Designing a minibinder for an HPr family phosphocarrier protein

The target is an HPr family phosphocarrier protein from uncultured Oscillibacter sp.

Target sequence: MKTLQTRTVTVTIAEHQLNQIAALFIQKANSFKSQLTVSQGDNSVNAKSLLGFLSLEPPQGSQVTLTADGPDEEEALQALAGMLG

Starting binder sequence: SNRYLELLKRIARVRLGGAREFLRELERSSVDSGDIIRSVRRLIDELEEVKRRLGRRESLTREEIREYARELDRIVIEIYDLIDEFEERARNS

Structure prediction before any mutation:
């Protein structure tokens, strides 16, 4: 039986740090074996994909939902959520 | 815009560093990895070329941004597939 783990995070990263944090976030996401999704409204994208991240473009102060499904899902959510807020 | 160009440059640099670190691990390992080493070296060459092409640019169109992102995504997927292969061999050796 599978239960999806999710975390909702308000994006509080300073604007001048966005490119560095985005690059580190995607790299960190790729180090996990779980499937990882970033969602905002009706849009959901693969957190491991640069192309997906670019299509989402979340503004500062908005909320995103991280979803993880896999053997390291809790570790992934904790690490990735901490990088955004 | 320059923001996305700088993001792509940073991602190329980070992935190049990670691939080079993996290559060093492969070269130190007793696991039979010659085919993996060759594949990683090819991917490093591809990342270096992406970094050089991005370094010549002041701006990118939206279509160009998406094409570079797709190429960088493909390369990283291939790298992590090779890492999984290596780890499997190491567990079975």
């Amino acid at each position: 039986m599978k239960t999806l783990q999710t975390r909702t995070v308000t994006v509080t990263i300073a604007e001048h740090q966005l490119n560095q944090i985005a690059a580190l976030f995607i790299q960190k996401a790729n180090s996990f074996k779980s499937q990882l999704t970033v969602s905002q409204g009706d849009n959901s994208v693969n957190a491991k994909s640069l192309l997906g991240f670019l299509s989402l473009e979340p503004p500062q102060g908005s909320q995103v939902t991280l979803t993880a499904d896999g053997p390291d899902e809790e570790e992934a959510l904790q690490a990735l959520a901490g990088m955004l807020g | 815009s320059n923001r996305y160009l700088e993001l792509l440059k940073r991602i190329a640099r980070v992935r190049l560093g990670g691939a080079r670190e993996f290559l060093r691990e492969l070269e130190r390992s007793s696991v039979d990895s010659g085919d993996i080493i060759r594949s990683v070296r090819r991917l490093i060459d591809e990342l270096e070329e992406v970094k050089r092409r991005l370094g010549r640019r002041e701006s990118l169109t939206r279509e160009e941004i998406r094409e570079y992102a797709r190429e960088l995504d493909r390369i990283v997927i291939e790298i992590y597939d090779l890492i999984d292969e290596f780890e499997e061999r190491a567990r079975n050796s």

Nothing here comes from a binding experiment; every structure and every outcome is a prediction.

Q: What happens with D73V, which puts valine in place of an aspartate in helix 3 of the binder?

A: The mutant ranks far lower than the parent, meaning the best design so far, here the starting sequence. D73 lies against target S49 and L50, and forms hydrogen bonds with S49 and the backbone of target L50 and L51. A valine side chain cannot make such bonds, and their loss is a likely reason why the mutant cannot be placed reliably on the target. D73 stays.

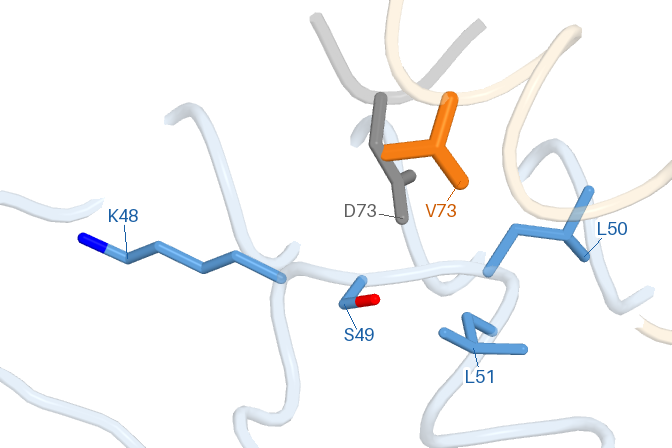
D73V beside target K48, S49, L50 and L51, with the old side chain in gray, the new one in orange and target residues in blue. The close-ups each come from a single predicted structure, whose polar contacts are dashed; the discussion ignores those that don't recur across predictions.

Q: How does the binder fare with L8E, a leucine-to-glutamate replacement in helix 1?

A: It is a far poorer predicted binder. In the parent, L8 makes a nonpolar contact with target L50, whereas the mutant has no convincing bound arrangement. Pressing a charged group against a leucine strips away water without supplying a polar partner, which may explain the drop. The parent keeps L8.

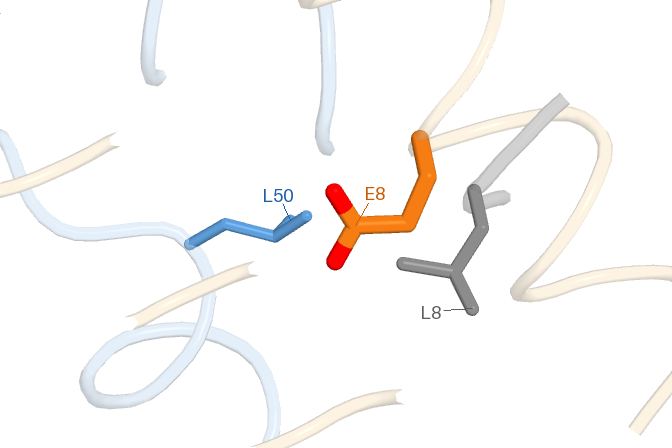
L8E, shown with target L50.

Q: What does R10I do, exchanging an arginine in helix 1 for isoleucine?

A: This mutant ranks far higher and becomes the parent. R10 rests against target Q20 and A23; I10 keeps both neighbors and adds target N19, while binder L7 loses its contact with target A22. A compact, uncharged side chain plausibly fits this stretch of target helix better than a long, flexible, charged one. Even polar residues such as asparagine and glutamine offer carbon atoms for it to lean on.

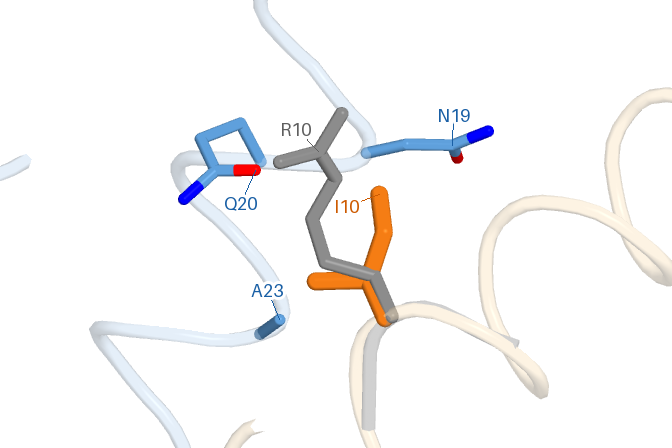
R10I, shown with target N19, Q20 and A23.

Q: On this parent, what is the effect of D73L in helix 3?

A: The replacement is predicted to be strongly deleterious and is dropped. Aspartate's hydrogen bonds to target S49 and the backbone of L50 and L51 give way to a complex too uncertain to interpret. Leucine branches at the same point as aspartate but has no side-chain oxygens, which suggests that a similar shape is not enough here.

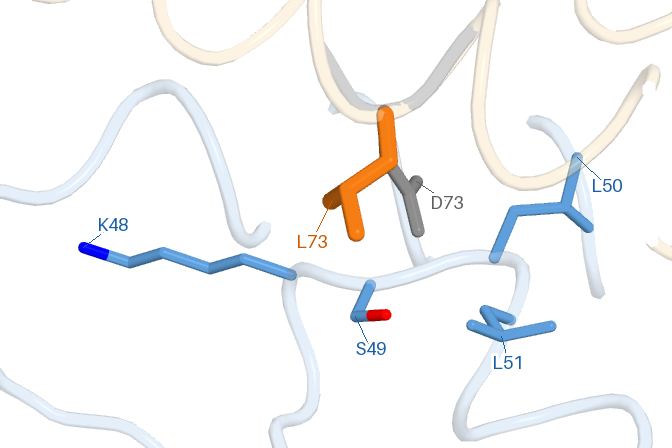
D73L laid onto the parent's pose, with target K48, S49, L50 and L51.

Q: Where does R15M rank, with methionine replacing an arginine in helix 1?

A: It ranks lower, and the parent is unchanged. R15 only grazes target I26, Q27, N30, K48 and L50, and M15 makes no consistent contact with the target. Elsewhere, binder Y4 gains a hydrogen bond to target E57. In this setting methionine may give up arginine's faint contacts without finding a partner of its own, though that is thin evidence for a cause.

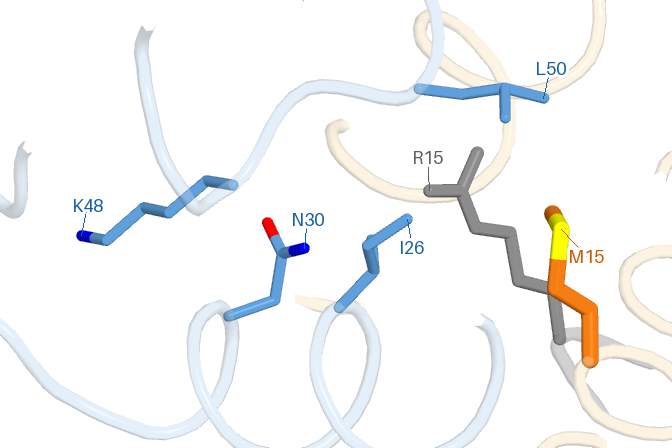
R15M, shown with target I26, N30, K48 and L50.

Q: What follows from V14T, which introduces a hydroxyl group into helix 1?

A: The replacement is predicted to be neutral. Both valine and threonine sit against target Q27. They have nearly the same size and branching, so this contact seems to depend more on shape than on being wholly nonpolar. V14 is retained.

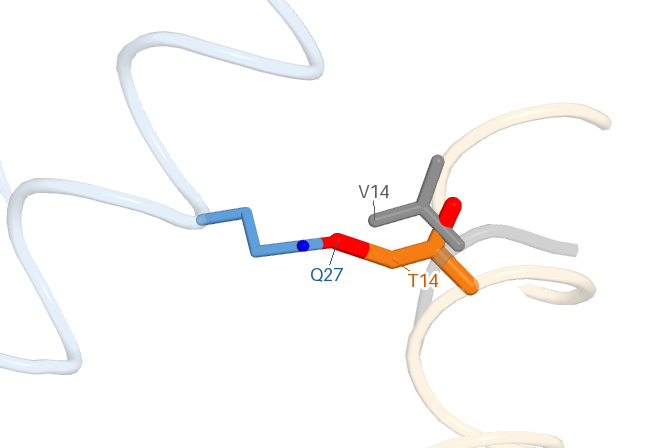
V14T, shown with target Q27.

Q: How does Y80Q, from tyrosine to glutamine in helix 3, compare with the parent?

A: The mutant is a poorer predicted binder. Y80 lies across target N30 and S31, while Q80 merely brushes N30. Glutamine might look like a natural partner for these polar residues, but the broad aromatic ring probably covers them in a way that a slender, flexible side chain cannot. Y80 stays.

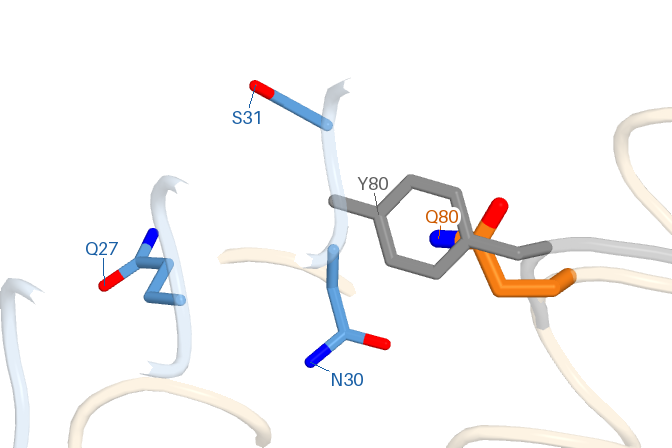
Y80Q, shown with target Q27, N30 and S31.

Q: What about R3K, which trades one positive side chain for another near the start of helix 1?

A: It ranks lower and is not carried forward. Arginine and lysine both show a hydrogen bond with target N19 that involves the backbone, and the mutant also gains one between binder Y4 and target E57. These contacts do not explain the decline. Preserving the charge is evidently not enough to preserve the ranking.

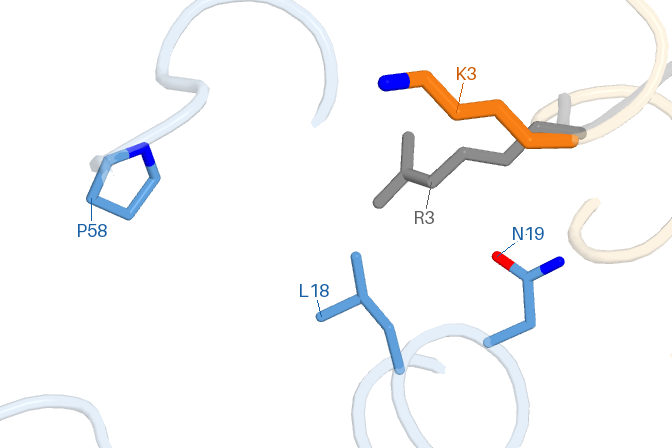
R3K, shown with target L18, N19 and P58.

Q: What comes of D84Y, placing tyrosine where helix 3 has an aspartate?

A: The mutant ranks about level with the parent, so D84 remains. The salt bridge from D84 to target K33 is replaced by tyrosine lying against that lysine, and binder E87 loses its own salt bridge to K33. Contact between the ring and lysine's long carbon chain may compensate, or the salt bridges may contribute little, as is common when they are exposed to water.

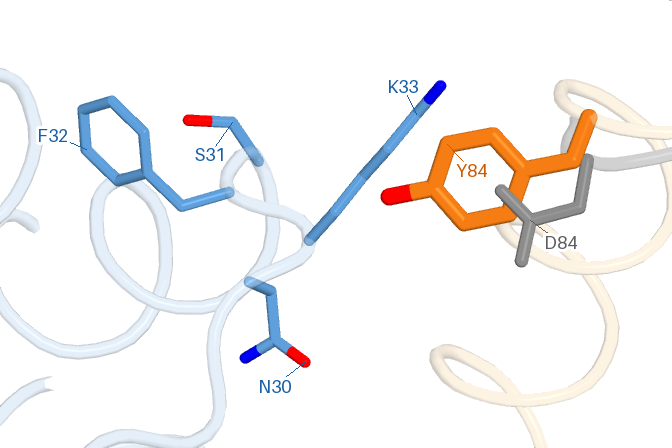
D84Y, shown with target N30, S31, F32 and K33.

Q: How does the design respond to I11F, from isoleucine to phenylalanine in helix 1?

A: It is a better predicted binder, and the parent now carries R10I+I11F. Before the replacement, I11 touches target A23 and L50; F11 touches both and also reaches target I26. The larger ring appears to fill this nonpolar patch more completely. The gain comes even though binder L8 loses contact with target L50 and binder I10 with target A23.

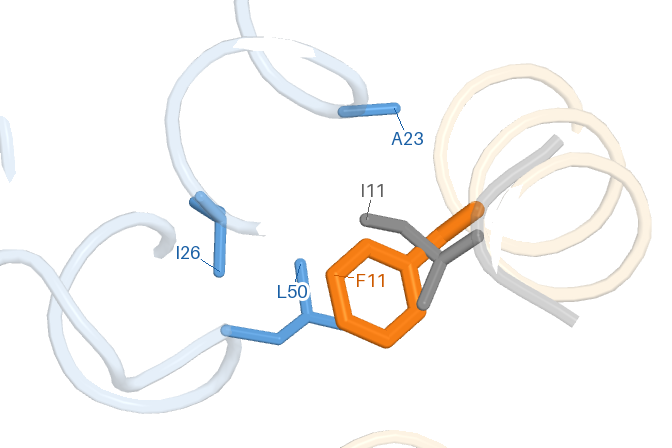
I11F, shown with target A23, I26 and L50.

Q: What does D73T do, bringing a small polar side chain to this helix 3 position?

A: The mutant ranks far lower and is discarded. It has no dependable modelled position on the target, in contrast to the parent with D73 bonded to target S49 and the backbone of L50 and L51. Threonine can form hydrogen bonds, but its neutral hydroxyl presumably cannot serve these partners together as a carboxylate does. With the valine and leucine results, this points to a need for aspartate's particular charge and geometry.

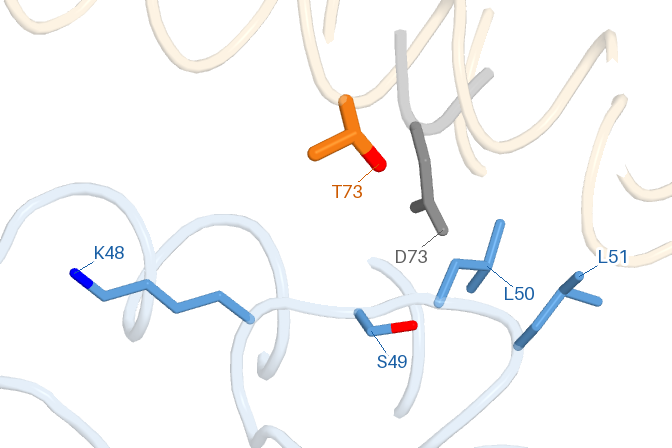
D73T, shown with target K48, S49, L50 and L51.

Q: What is the result of I10V, which shortens a helix 1 side chain by one carbon?

A: It is predicted to be neutral, and I10 stays. Valine meets target N19 and Q20 just as isoleucine does, so a small branched nonpolar residue seems sufficient. Other contacts shift with no net effect: binder R3 loses its backbone hydrogen bond with target N19 and touches target P58, binder Y4 bonds to the backbone of target L54, and binder R15 bonds to target Q27.

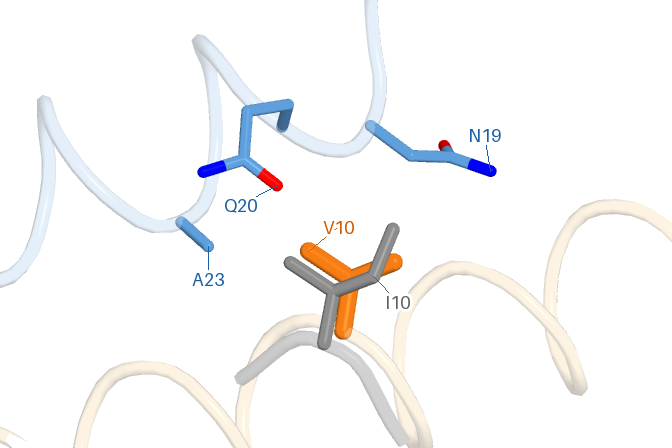
I10V, shown with target N19, Q20 and A23.

Q: How does R15M in helix 1 fare on the R10I+I11F parent?

A: Here the replacement is predicted to be beneficial, and the mutant becomes the parent. Both R15 and M15 lie against target Q27. With methionine present, binder V14 gains a backbone hydrogen bond with Q27, and binder V76 comes into contact with target N30.

The same replacement ranks lower when binder position 11 is isoleucine, and I11F is the only difference between the two parents. F11, about one helical turn away, may seat the helix so that methionine has a surface to rest on. A replacement's value can therefore depend on its neighbors.

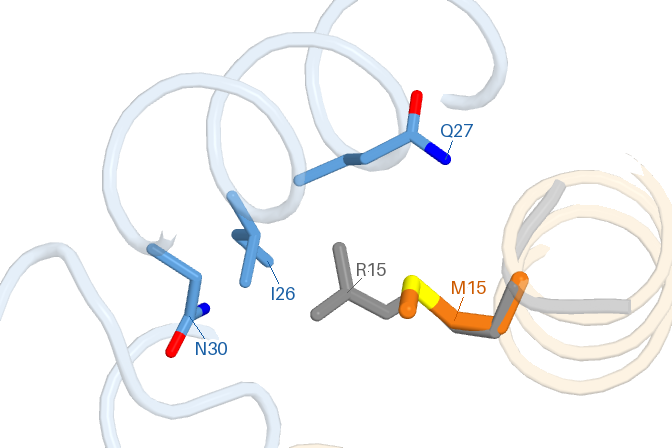
R15M, shown with target I26, Q27 and N30.

Q: What happens with D84H, from aspartate to histidine in helix 3?

A: The mutant is about as good a predicted binder as the parent, which keeps D84. Histidine leans on target K33 instead of forming a salt bridge. Binder E87 also loses its bridge to K33, and binder R91 brings a positive charge near that lysine. As with tyrosine, the design tolerates the change, suggesting that these charge pairs are dispensable, at least when a ring takes their place.

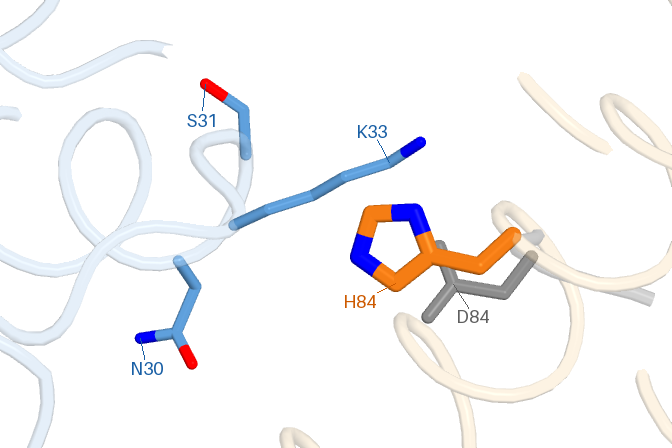
D84H, shown with target N30, S31 and K33.

Q: Where does E6N rank, with a neutral amide replacing a glutamate in helix 1?

A: It ranks about the same and is not adopted. E6 has only marginal contact with target N19, whereas N6 forms a hydrogen bond to it. A new bond between surface groups often just replaces bonds to water, which may be why this one brings no clear advantage.

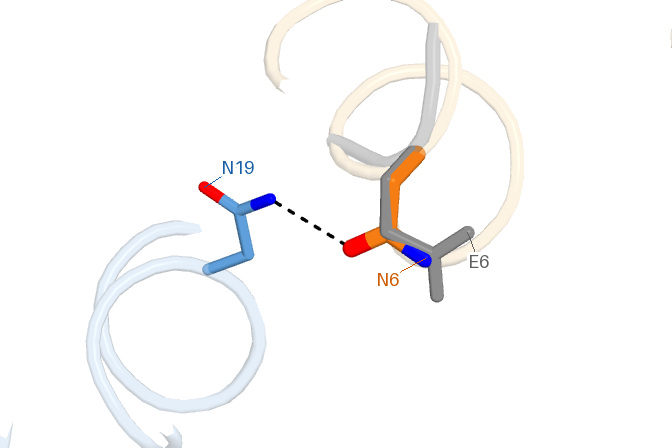
E6N, shown with target N19.

Q: What is the effect of E49D, which shortens an acidic side chain in the binder's helix 2?

A: The replacement is predicted to be neutral. Neither glutamate nor aspartate is in lasting contact with the target, and the charge is conserved. Binder R3 gains a contact with target P58 and binder R70 loses one with target L51, with no apparent net consequence. E49 stays.

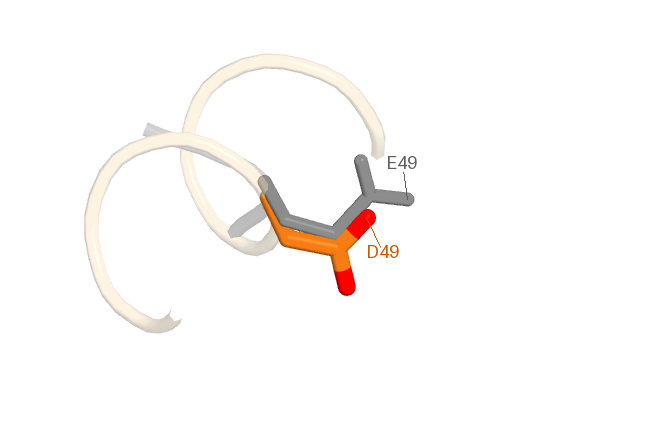
E49D, with no target residue close enough to be drawn.

Q: How does F11N, from phenylalanine to asparagine in helix 1, compare with the parent?

A: It is a poorer predicted binder, so F11 is kept. N11 still touches target A23 and L50 but no longer reaches I26. Target Q27 also loses its backbone hydrogen bond with binder V14 and its contact with binder M15. A small polar amide probably suits this nonpolar patch poorly, and the wider losses fit the idea that F11 helps position its neighbors.

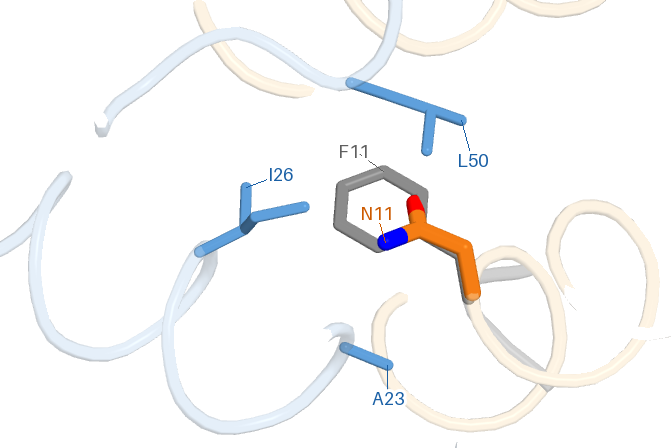
F11N, shown with target A23, I26 and L50.

The best design overall is R10I+I11F+R15M. It ranks far higher than the starting binder, and its interface is modelled with confidence.

Final binder sequence: SNRYLELLKIFARVMLGGAREFLRELERSSVDSGDIIRSVRRLIDELEEVKRRLGRRESLTREEIREYARELDRIVIEIYDLIDEFEERARNS

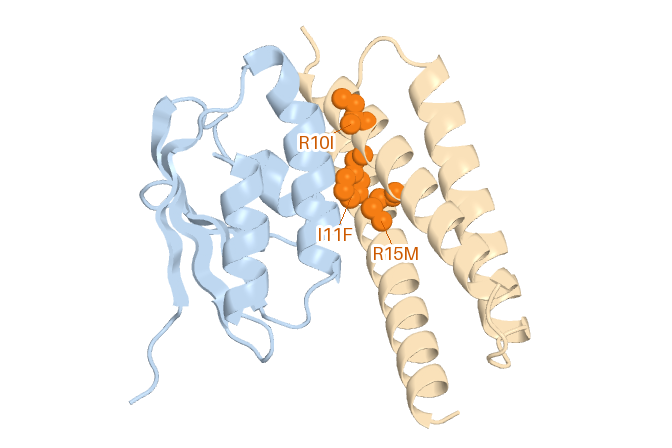
The whole final complex, with the target in pale blue, the binder in pale orange and the side chains that differ from the start as orange spheres.

The predictions favor a binder whose helices 1 and 3 surround target L50 with nonpolar side chains, here L7, L8, F11, A69 and L72, while D73 forms hydrogen bonds with target S49 and the backbone of L50 and L51. The clearest things to avoid are giving up that aspartate, since valine, leucine and threonine all rank far lower, and placing glutamate at binder position 8.

Along the target helix from N19 to Q27, the predictions favor a branched nonpolar residue at binder position 10, either isoleucine or valine, and phenylalanine over isoleucine or asparagine at 11. Methionine at 15 is favored with F11 but disfavored with I11. Elsewhere on the binder, arginine is preferred to lysine at 3, and tyrosine to glutamine at 80, where it covers target N30 and S31. There is more freedom at binder positions 6, 14, 49 and 84, where the replacements tried leave predicted binding about the same.